This site asks an antibody to cover a patch of phenylalanine, methionine and isoleucine side chains while also satisfying the acidic and basic residues around it. Burying the hydrophobic surface is generally favorable, but a neighboring charge that loses its water needs a partner in return. The target is a Bacillus HTH merR-type domain-containing protein, and the site is mostly helical.

Target sequence: MDSYKLTKSDVIKIFNTTKETLRFYEEKGLVQPKVGKNNYRLYGNEDLQRISQIFFCKDMGFSIEEIDLVINKRNIINNMNTRI

Starting antibody Fv: VH: QVQLLESGGKLVKPGGSLRLSCAASGFISDDDMMIWIRQAPGKGLEWISYILELLDVEIYADSLMGRFTISRDNAKNSLYLQMNSLRTEDTAVYYCARYGLVNNENVPLHPALDHWGQGTLVTVSS VL: DIVMTQSPLSLPVTPGEPASISCRSSQSLLRSGGNERLEWYLQKPGQSPQLLIYLVKNRLSGVPDRFSGSGSGTDFTLKISRVEAEDAGVYYCMQTGHKQLTFGGGTKVEIK

Folding the sequences together gives this model.
Amino acid sequence: MDSYKLTKSDVIKIFNTTKETLRFYEEKGLVQPKVGKNNYRLYGNEDLQRISQIFFCKDMGFSIEEIDLVINKRNIINNMNTRI
Amino acid sequence: QVQLLESGGKLVKPGGSLRLSCAASGFISDDDMMIWIRQAPGKGLEWISYILELLDVEIYADSLMGRFTISRDNAKNSLYLQMNSLRTEDTAVYYCARYGLVNNENVPLHPALDHWGQGTLVTVSS
Amino acid sequence: DIVMTQSPLSLPVTPGEPASISCRSSQSLLRSGGNERLEWYLQKPGQSPQLLIYLVKNRLSGVPDRFSGSGSGTDFTLKISRVEAEDAGVYYCMQTGHKQLTFGGGTKVEIK
């Protein structure tokens, strides 16, 4: 039911954003959509929740750098706690 | 369904301390922003504090002058407000609320204050 | 902090008539991403507040379509096209477009 089914174009429309913004988020590791055939991005519910939360924090006046720093700190801690 | 229930409100003398609790039931994401809001008798709503786990921050209304501390225990699905150096003007009903992701017909997720507890009354009086 | 000013403070309305509530912010709520985080809440007598509208104009699921929000920048309006008895209560606007969250002072809607 909650399979990855939204394209990058769908997400751009839903959030009124740009492909450059989504590429930037992906490059930063803030959003990690599944990659399908021909390098096609597929966004699921978890990706949409994360994107929504990033935009909400930006709207409140938190910078993308502040968001990136906290998420990168969490990724480091999670990698230490999991059997990577 | 998400439900929030505040507790711990009681009569306290000025200068005293009190800890409020908010127990959550149902599904709440660790990343949801949890908020304390108060309402003095016959007055409007006043934001007190929020905790935003996505950014690992706690933010307080400037007017509190450091007297209150918000905390969250995700294992217990609970939010807390420690109130110190209480004053008569802190007399209010204290609400806990979730600023979580909601939907409408056109877009699946937008954050808003979609769940509020029933409130707990704190009275600060001699 | 951003001051949110509501008017009128009190609004007696005859059932079936329209109502209009104004909310003005001391600073623009427009953010660089084009969003204005302005929300409307209703507190019915003896109840906790409930969300009606978020992002200026989007009704929460289950909120009747007689409620509509509009505005931009510093000036926002909540309209009720045909007031019903159940709409009585205090309406609050709130901004969440800044780190310090602020509510308007409230508008009490009374059914006459």
């Amino acid at each position: 039911m909650d399979s990855y089914k939204l394209t990058k174009s769908d997400v751009i429309k839903i959030f009124n954003t740009t492909k450059e913004t989504l590429r930037f988020y992906e490059e930063k590791g803030l959003v990690q959509p599944k990659v399908g055939k021909n390098n096609y991005r597929l966004y699921g519910n978890e990706d949409l929740q994360r994107i929504s939360q990033i935009f909400f924090c930006k709207d409140m006046g938190f910078s993308i750098e502040e968001i990136d720093l906290v998420i990168n700190k969490r990724n480091i801690i999670n990698n230490m706690n999991t059997r990577i | 369904q998400v439900q929030l229930l505040e507790s711990g409100g009681k009569l306290v003398k000025p200068g005293g301390s009190l800890r409020l609790s908010c127990a959550a039931s149902g599904f709440i994401s660790d990343d949801d922003m949890m908020i304390w809001i108060r309402q003095a008798p016959g007055k409007g709503l006043e934001w007190i504090s929020y905790i935003l786990e996505l950014l690992d921050v706690e933010i307080y209304a400037d007017s509190l002058m450091g007297r209150f501390t918000i905390s969250r225990d995700n294992a217990k699905n609970s939010l807390y407000l420690q109130m110190n150096s209480l004053r008569t003007e802190d007399t209010a009903v204290y609400y806990c609320a979730r600023y979580g992701l909601v939907n409408n017909e056109n877009v699946p997720l937008h954050p808003a204050l979609d769940h509020w507890g029933q409130g707990t009354l704190v009275t600060v009086s001699s | 902090d951003i001051v949110m000013t509501q008017s009128p403070l009190s609004l007696p309305v005859t059932p079936g008539e329209p109502a209009s509530i104004s909310c003005r912010s001391s600073q623009s709520l427009l953010r660089s991403g084009g969003n204005e985080r302005l929300e409307w809440y209703l507190q019915k007598p003896g109840q906790s507040p409930q969300l009606l509208i978020y992002l200026v104009k989007n009704r929460l699921s289950g909120v009747p379509d007689r409620f509509s929000g509009s505005g931009s920048g510093t000036d926002f309006t909540l309209k009720i096209s045909r007031v019903e008895a159940e709409d009585a209560g205090v309406y609050y606007c709130m901004q969440t477009g800044h780190k310090q969250l602020t509510f308007g002072g409230g508008t009490k809607v009374e059914i006459k």

Every structure and binding outcome here is a computed prediction, with no affinity measurement behind it. Numbering is sequential along each chain. Binder residues carry HC or LC for the heavy or light chain, and unprefixed residues belong to the target.

In the starting model, HC L52, HC L55 and HC V57 of CDR-H2 together cover target C57, F62 and I67, while HC M33, HC Y99 and HC P111 surround F56. HC D31 forms salt bridges with R50 and R74, and LC R37 pairs with D59. Each mutant is built on and compared with the baseline, the best design so far.

## Mutant 1

With HC L109Y in CDR-H3 and LC K99R in CDR-L3, predicted binding is improved. The tyrosine keeps the leucine's contact with target L48 and reaches I14, although a backbone hydrogen bond to S52 is lost. The arginine still lies against F62, exchanges a backbone hydrogen bond with M60 for a bond to the G61 backbone, and gains a salt bridge with E66.

Arginine's long reach and multiple hydrogen-bond donors plausibly let it engage both loop and acid, but either substitution could account for the gain. Both enter the baseline.

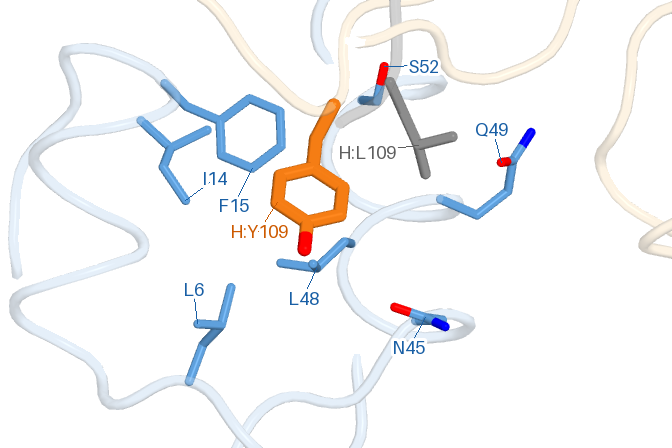
HC L109Y beside target I14, F15, L48 and S52, with the old side chain gray, the new one orange and target residues blue. Each close-up shows one of several predicted models, with close polar atoms joined by dashes; some don't hold up in repeat predictions, and the text doesn't count them.

## Mutant 2

HC Y109N with LC R99K falls far behind in the prediction. The baseline's tyrosine rests on I14 and L48 and its arginine pairs with E66, but the mutant cannot be placed reliably on the target. Lysine supported a bound model in the starting design, so suspicion falls on the small, polar asparagine or on the combination.

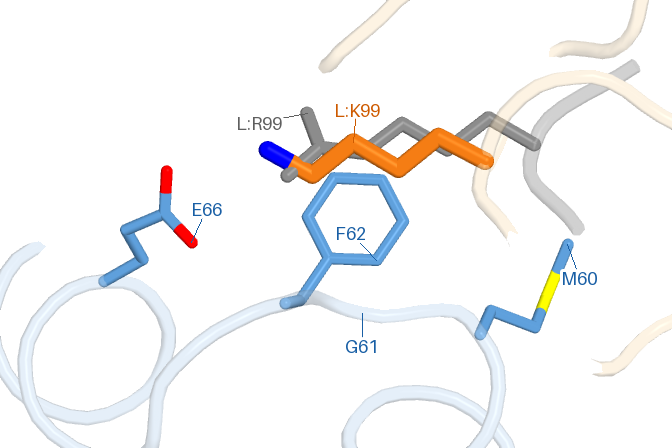
LC R99K with target M60, G61, F62 and E66.

## Mutant 3

HC G100F, LC R31E, LC R99Y and LC L101Q are together predicted to weaken binding greatly. No dependable pose emerges, leaving only the old contacts to reason from. Glutamate puts a negative charge where LC R31 lay against the acidic D59, and tyrosine cannot reproduce the salt bridge to E66. HC G100 and LC L101 had little target contact, though replacing them could disturb their loops.

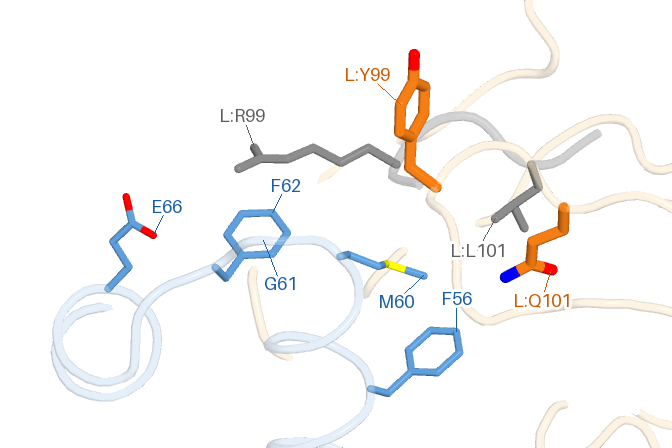
LC R99Y and LC L101Q with target F56, M60, G61, F62 and E66.

## Mutant 4

For HC Y99G plus LC R99S, predicted binding is sharply reduced. Glycine removes a ring that rested on F56, and serine is too short to span F62 and E66 as arginine did. Both losses are plausible causes, but the modelled complex is too uncertain to show new contacts.

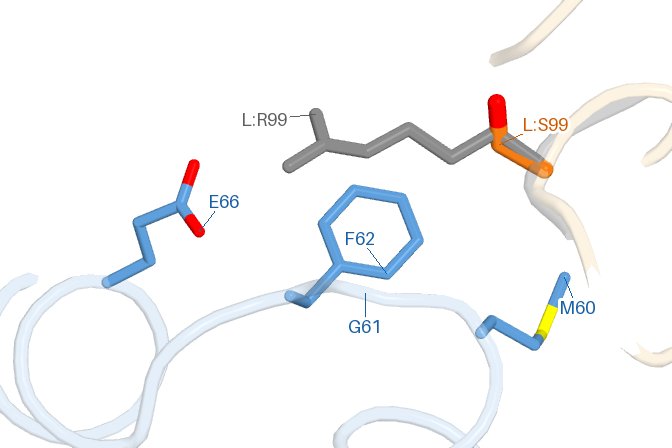
LC R99S, overlaid on the baseline's pose, with target M60, G61, F62 and E66.

## Mutant 5

The combination of HC D31E, HC M33V, LC R31Y and LC H98F comes out behind in the prediction. HC E31 keeps the salt bridge to R50 and adds a backbone hydrogen bond to Q53, but loses R74. LC Y31 only grazes D59, where arginine had packed closely. HC V33 still meets F56, and LC F98 remains peripheral. Poorer charge matching may outweigh the gains nearby, which include a backbone hydrogen bond from HC L54 to R74.

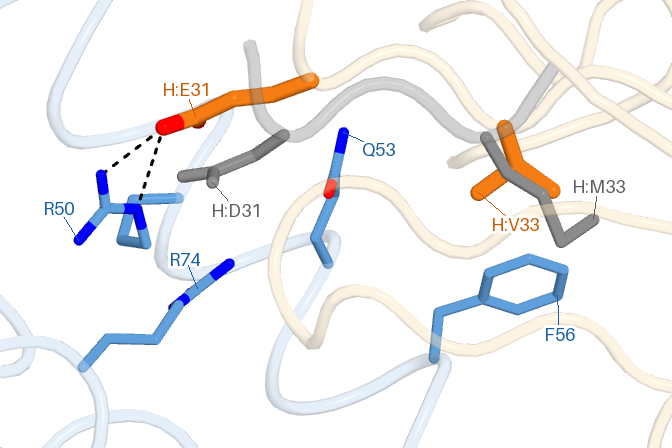
HC D31E and HC M33V with target R50, Q53, F56 and R74.

## Mutant 6

HC D31T and HC L55R are predicted to weaken binding. The neutral threonine gives up the salt bridges to R50 and R74, making a backbone hydrogen bond to Q53 instead. HC R55 leaves the leucine's place on C57, F62 and I67 to lie against I71 and bond to its backbone. The pose shifts, and HC E53 loses its backbone bond to R74. A charged side chain probably suits this hydrophobic patch poorly, though the lost salt bridges may matter as much.

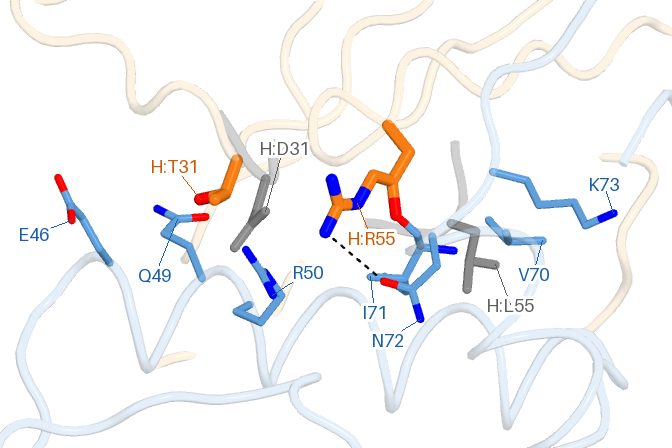
HC L55R and HC D31T with target Q49, R50, V70 and I71, the old binder overlaid on the new pose.

## Mutant 7

LC T96A and LC H98D, both in CDR-L3, come out ahead in the prediction. Threonine packed against F56, whereas alanine only skims F56, D59 and M60. The aspartate, like the histidine before it, makes only marginal contact. These contacts do not explain the improvement. Both substitutions are carried forward.

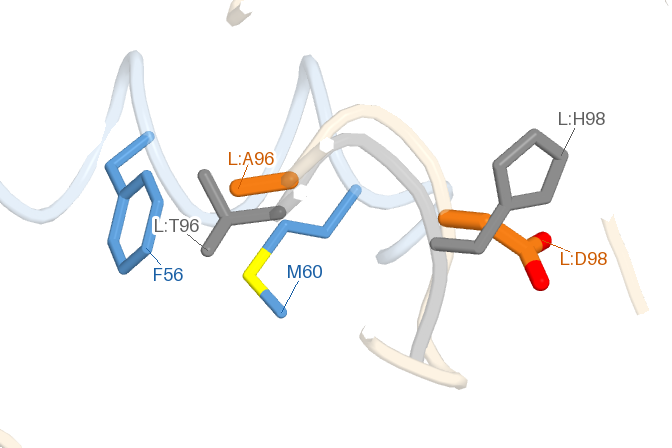
LC T96A and LC H98D with target F56 and M60.

## Mutant 8

With HC D56W, LC R37F, LC R99T and LC L101V, predicted binding is greatly reduced. The model finds no convincing bound arrangement. HC D56 and LC L101 were at the fringe of the interface, whereas the arginines paired with D59 and E66. Removing the partners of both acids is a likely cause, although none of the substitutions is tested alone.

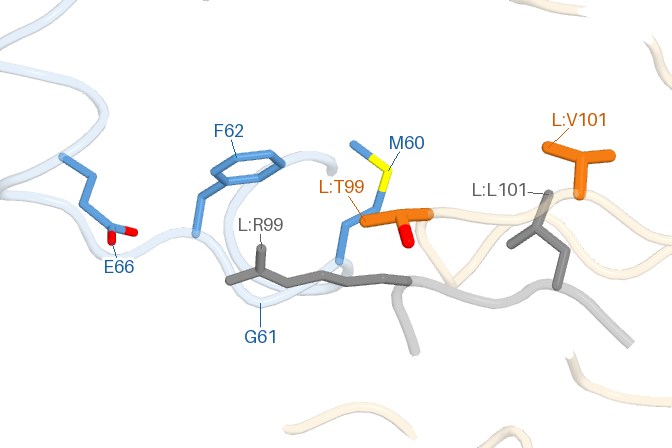
LC R99T and LC L101V with target M60, G61, F62 and E66.

## Mutant 9

HC D32P, HC L52D, HC Y109F and HC P111F leave predicted binding essentially unchanged. The first two remove a hydrogen bond to Q49 and packing against C57, respectively. In CDR-H3, HC F109 adds Y4 and F15 to its L48 contact and makes a backbone bond to S52, while HC F111 extends from F56 to S52 and Q53. Broader aromatic packing may offset the losses. The baseline stays as it is.

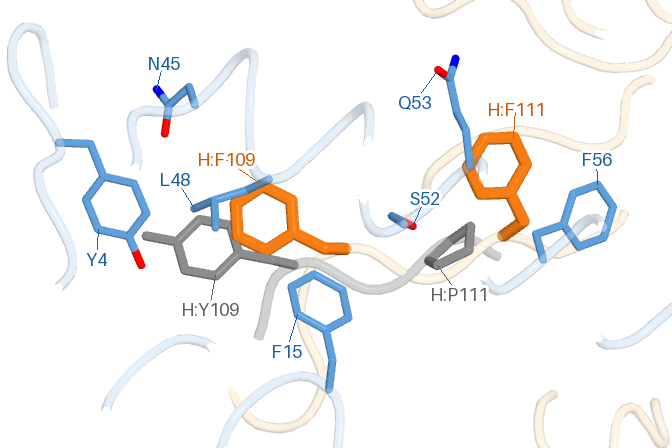
HC Y109F and HC P111F with target Y4, F15, L48, S52, Q53 and F56.

## Mutant 10

Pairing HC L55N with LC R99L puts the mutant far behind in the prediction. Its placement is unreliable, but the old contacts suggest a mismatch at each position. Asparagine brings a polar amide to the hydrophobic surface of C57, F62 and I67. Leucine might still cover F62, but its side chain can neither bond to the G61 backbone nor pair with E66.

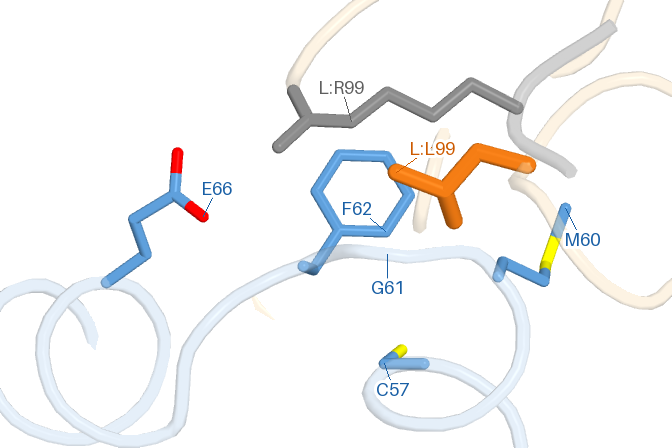
LC R99L, overlaid on the baseline's pose, with target C57, M60, G61, F62 and E66.

## Mutant 11

HC H110T and LC R31K are predicted to strengthen binding. Little changes at either position: lysine lies against D59 and bonds to its backbone as arginine did, and threonine, like histidine, only brushes S52. Nearby, HC L101 gains contact with Q53 and HC Y109 with N45 and Q49, while LC N35 loses a hydrogen bond to D59. The benefit may therefore be indirect, through a better seated CDR-H3. This mutant becomes the baseline.

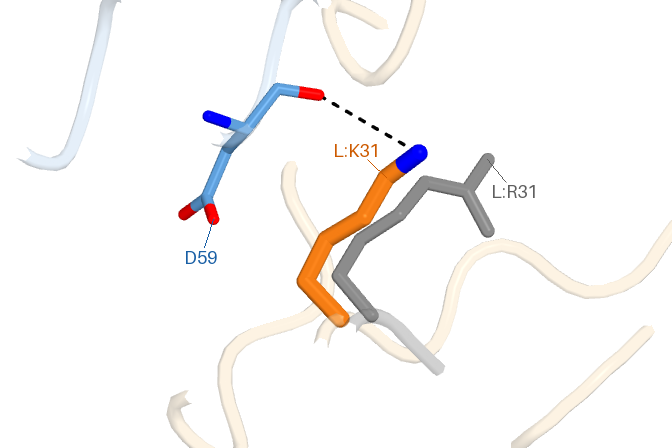
LC R31K beside target D59.

## Mutant 12

After HC E53L and HC L101E, predicted binding is reduced. HC L53 no longer makes the backbone hydrogen bond to R74, and a negative charge near that arginine is gone. HC E101 trades packing against Q49 and Q53 for a hydrogen bond to S52, which may not repay the cost of stripping water from a carboxylate. Neither substitution is kept.

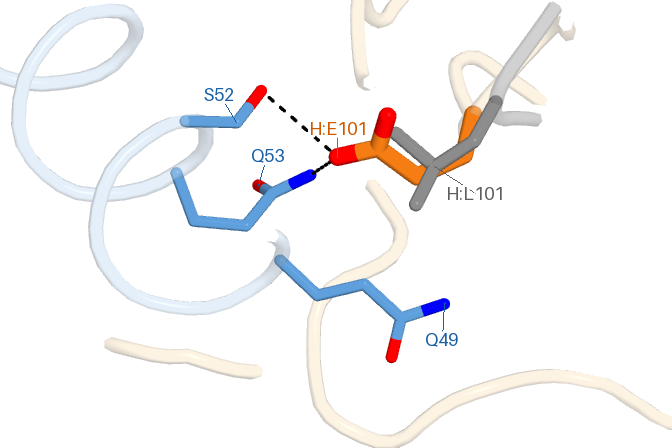
HC L101E with target Q49, S52 and Q53.

## Mutant 13

LC S32K with LC G33H, in CDR-L1, comes out about level with the baseline in the prediction. Glycine's backbone hydrogen bond to N16 disappears, but neighboring LC G34 forms one with the N16 backbone. Both new side chains touch the target only lightly. Elsewhere, CDR-H3 gains packing against Y4 as HC D31 and HC L54 lose R50. The exchanges appear to cancel, and the baseline is retained.

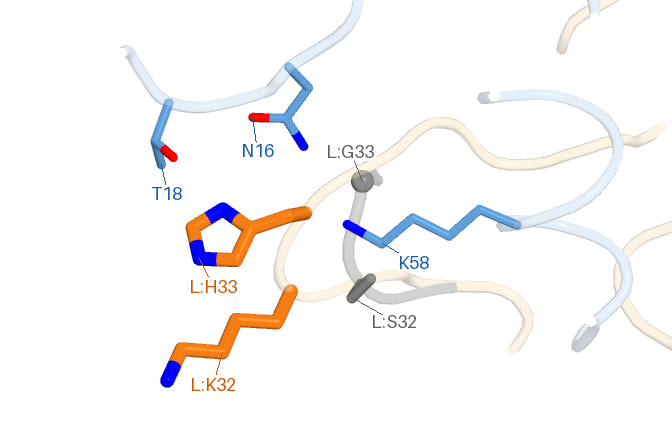
LC G33H and LC S32K with target N16, T18 and K58.

## Mutant 14

LC R37Y and LC A96V come out behind in the prediction. Tyrosine preserves the packing against F56 and D59 but replaces the salt bridge with a hydrogen bond, and LC K31 loses its bond to the D59 backbone. Valine meets F56 and M60 more closely than alanine did. The lost charge pair is a plausible cause, though the branched valine could also crowd its loop.

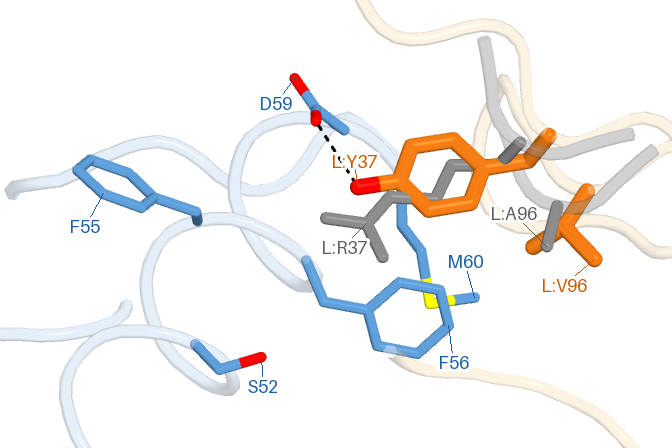
LC R37Y and LC A96V with target S52, F55, F56, D59 and M60.

## Mutant 15

With LC S32K and LC L101I, predicted binding is reduced. The lysine, like the serine, finds no steady partner, while isoleucine packs against M60, which leucine only grazed. However, LC G33 loses its bond to N16 and HC L101 its contact with Q53. These indirect losses may outweigh the closer fit at M60.

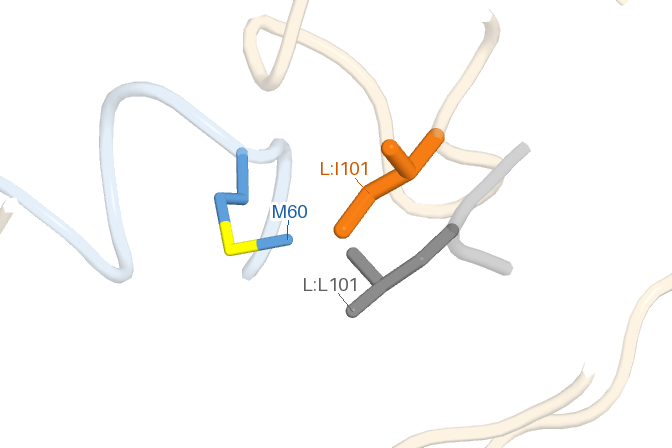
LC L101I beside target M60.

## Mutant 16

HC D32I, HC E58I, HC I59V and LC G97S together are predicted to strengthen binding. In CDR-H1, an aspartate with no steady contact in the baseline gives way to an isoleucine resting on Q53 and F56. HC I58 stays off the target, HC V59 draws back from F62, and LC S97 remains marginal.

HC L52, HC L54 and HC P108 gain packing against F56, C57 and Y4, respectively, although HC D31 loses its salt bridge to R50. Fuller burial of F56 is an appealing explanation, but the effect of HC D32I is not isolated. All four substitutions are kept.

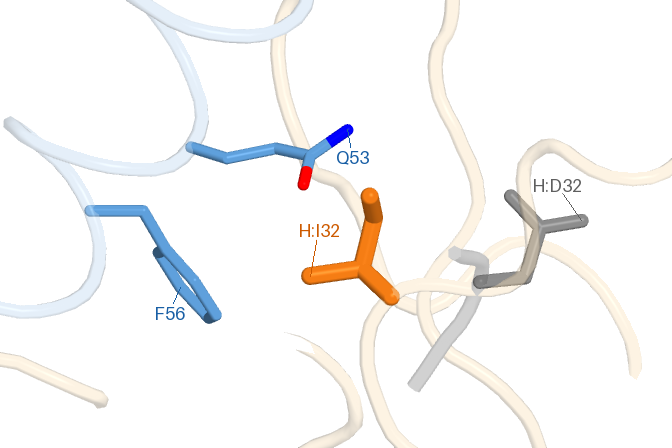
HC D32I with target Q53 and F56.

## The resulting design

Mutant 16 is the best design overall: VH: QVQLLESGGKLVKPGGSLRLSCAASGFISDDIMMIWIRQAPGKGLEWISYILELLDVIVYADSLMGRFTISRDNAKNSLYLQMNSLRTEDTAVYYCARYGLVNNENVPYTPALDHWGQGTLVTVSS VL: DIVMTQSPLSLPVTPGEPASISCRSSQSLLKSGGNERLEWYLQKPGQSPQLLIYLVKNRLSGVPDRFSGSGSGTDFTLKISRVEAEDAGVYYCMQASDRQLTFGGGTKVEIK

Its HC carries D32I, E58I, I59V, L109Y and H110T, and its LC carries R31K, T96A, G97S, H98D and K99R. It comes out far ahead of the starting design in the prediction, and its interface is modelled with moderate confidence.

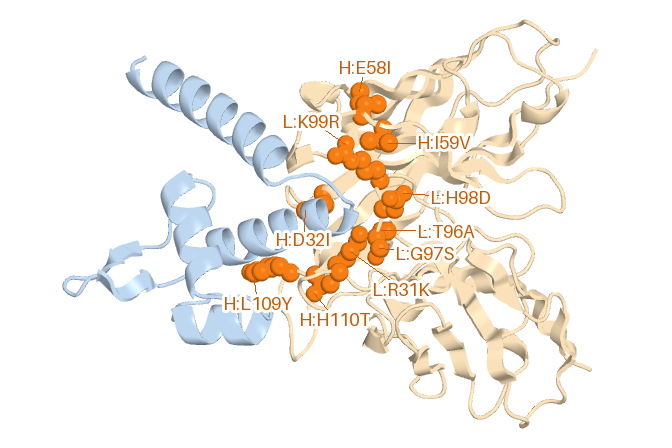
The whole final complex, with the target pale blue, the binder pale orange and side chains that differ from the start as orange spheres.

## What the predictions favor

Because every mutant combines substitutions, preferences at single positions are inferences. The predictions favor hydrophobic cover over target F56, C57, M60, F62 and I67, supplied by aliphatic residues at HC 32, 52, 54, 55 and 57 along with HC M33, HC Y50, HC Y99 and HC P111. At HC 109, an aromatic ring appears to suit the surface around L48, with tyrosine retained and phenylalanine also plausible.

Beside the target's acids, the models prefer positive charge: arginine at LC 99 for E66 and the G61 backbone, arginine at LC 37 for D59, and lysine or arginine at LC 31. The better designs also keep LC 96 small and preserve the backbone hydrogen bond from HC 53 to R74.

The predictions argue against replacing LC R99 or LC R37, putting polar or charged residues at HC 55 or HC 101, and exchanging the rings at HC 99 or HC 109 for small residues. They favor added packing when the charged partners of D59 and E66 stay in place and the neighboring loops keep their hold.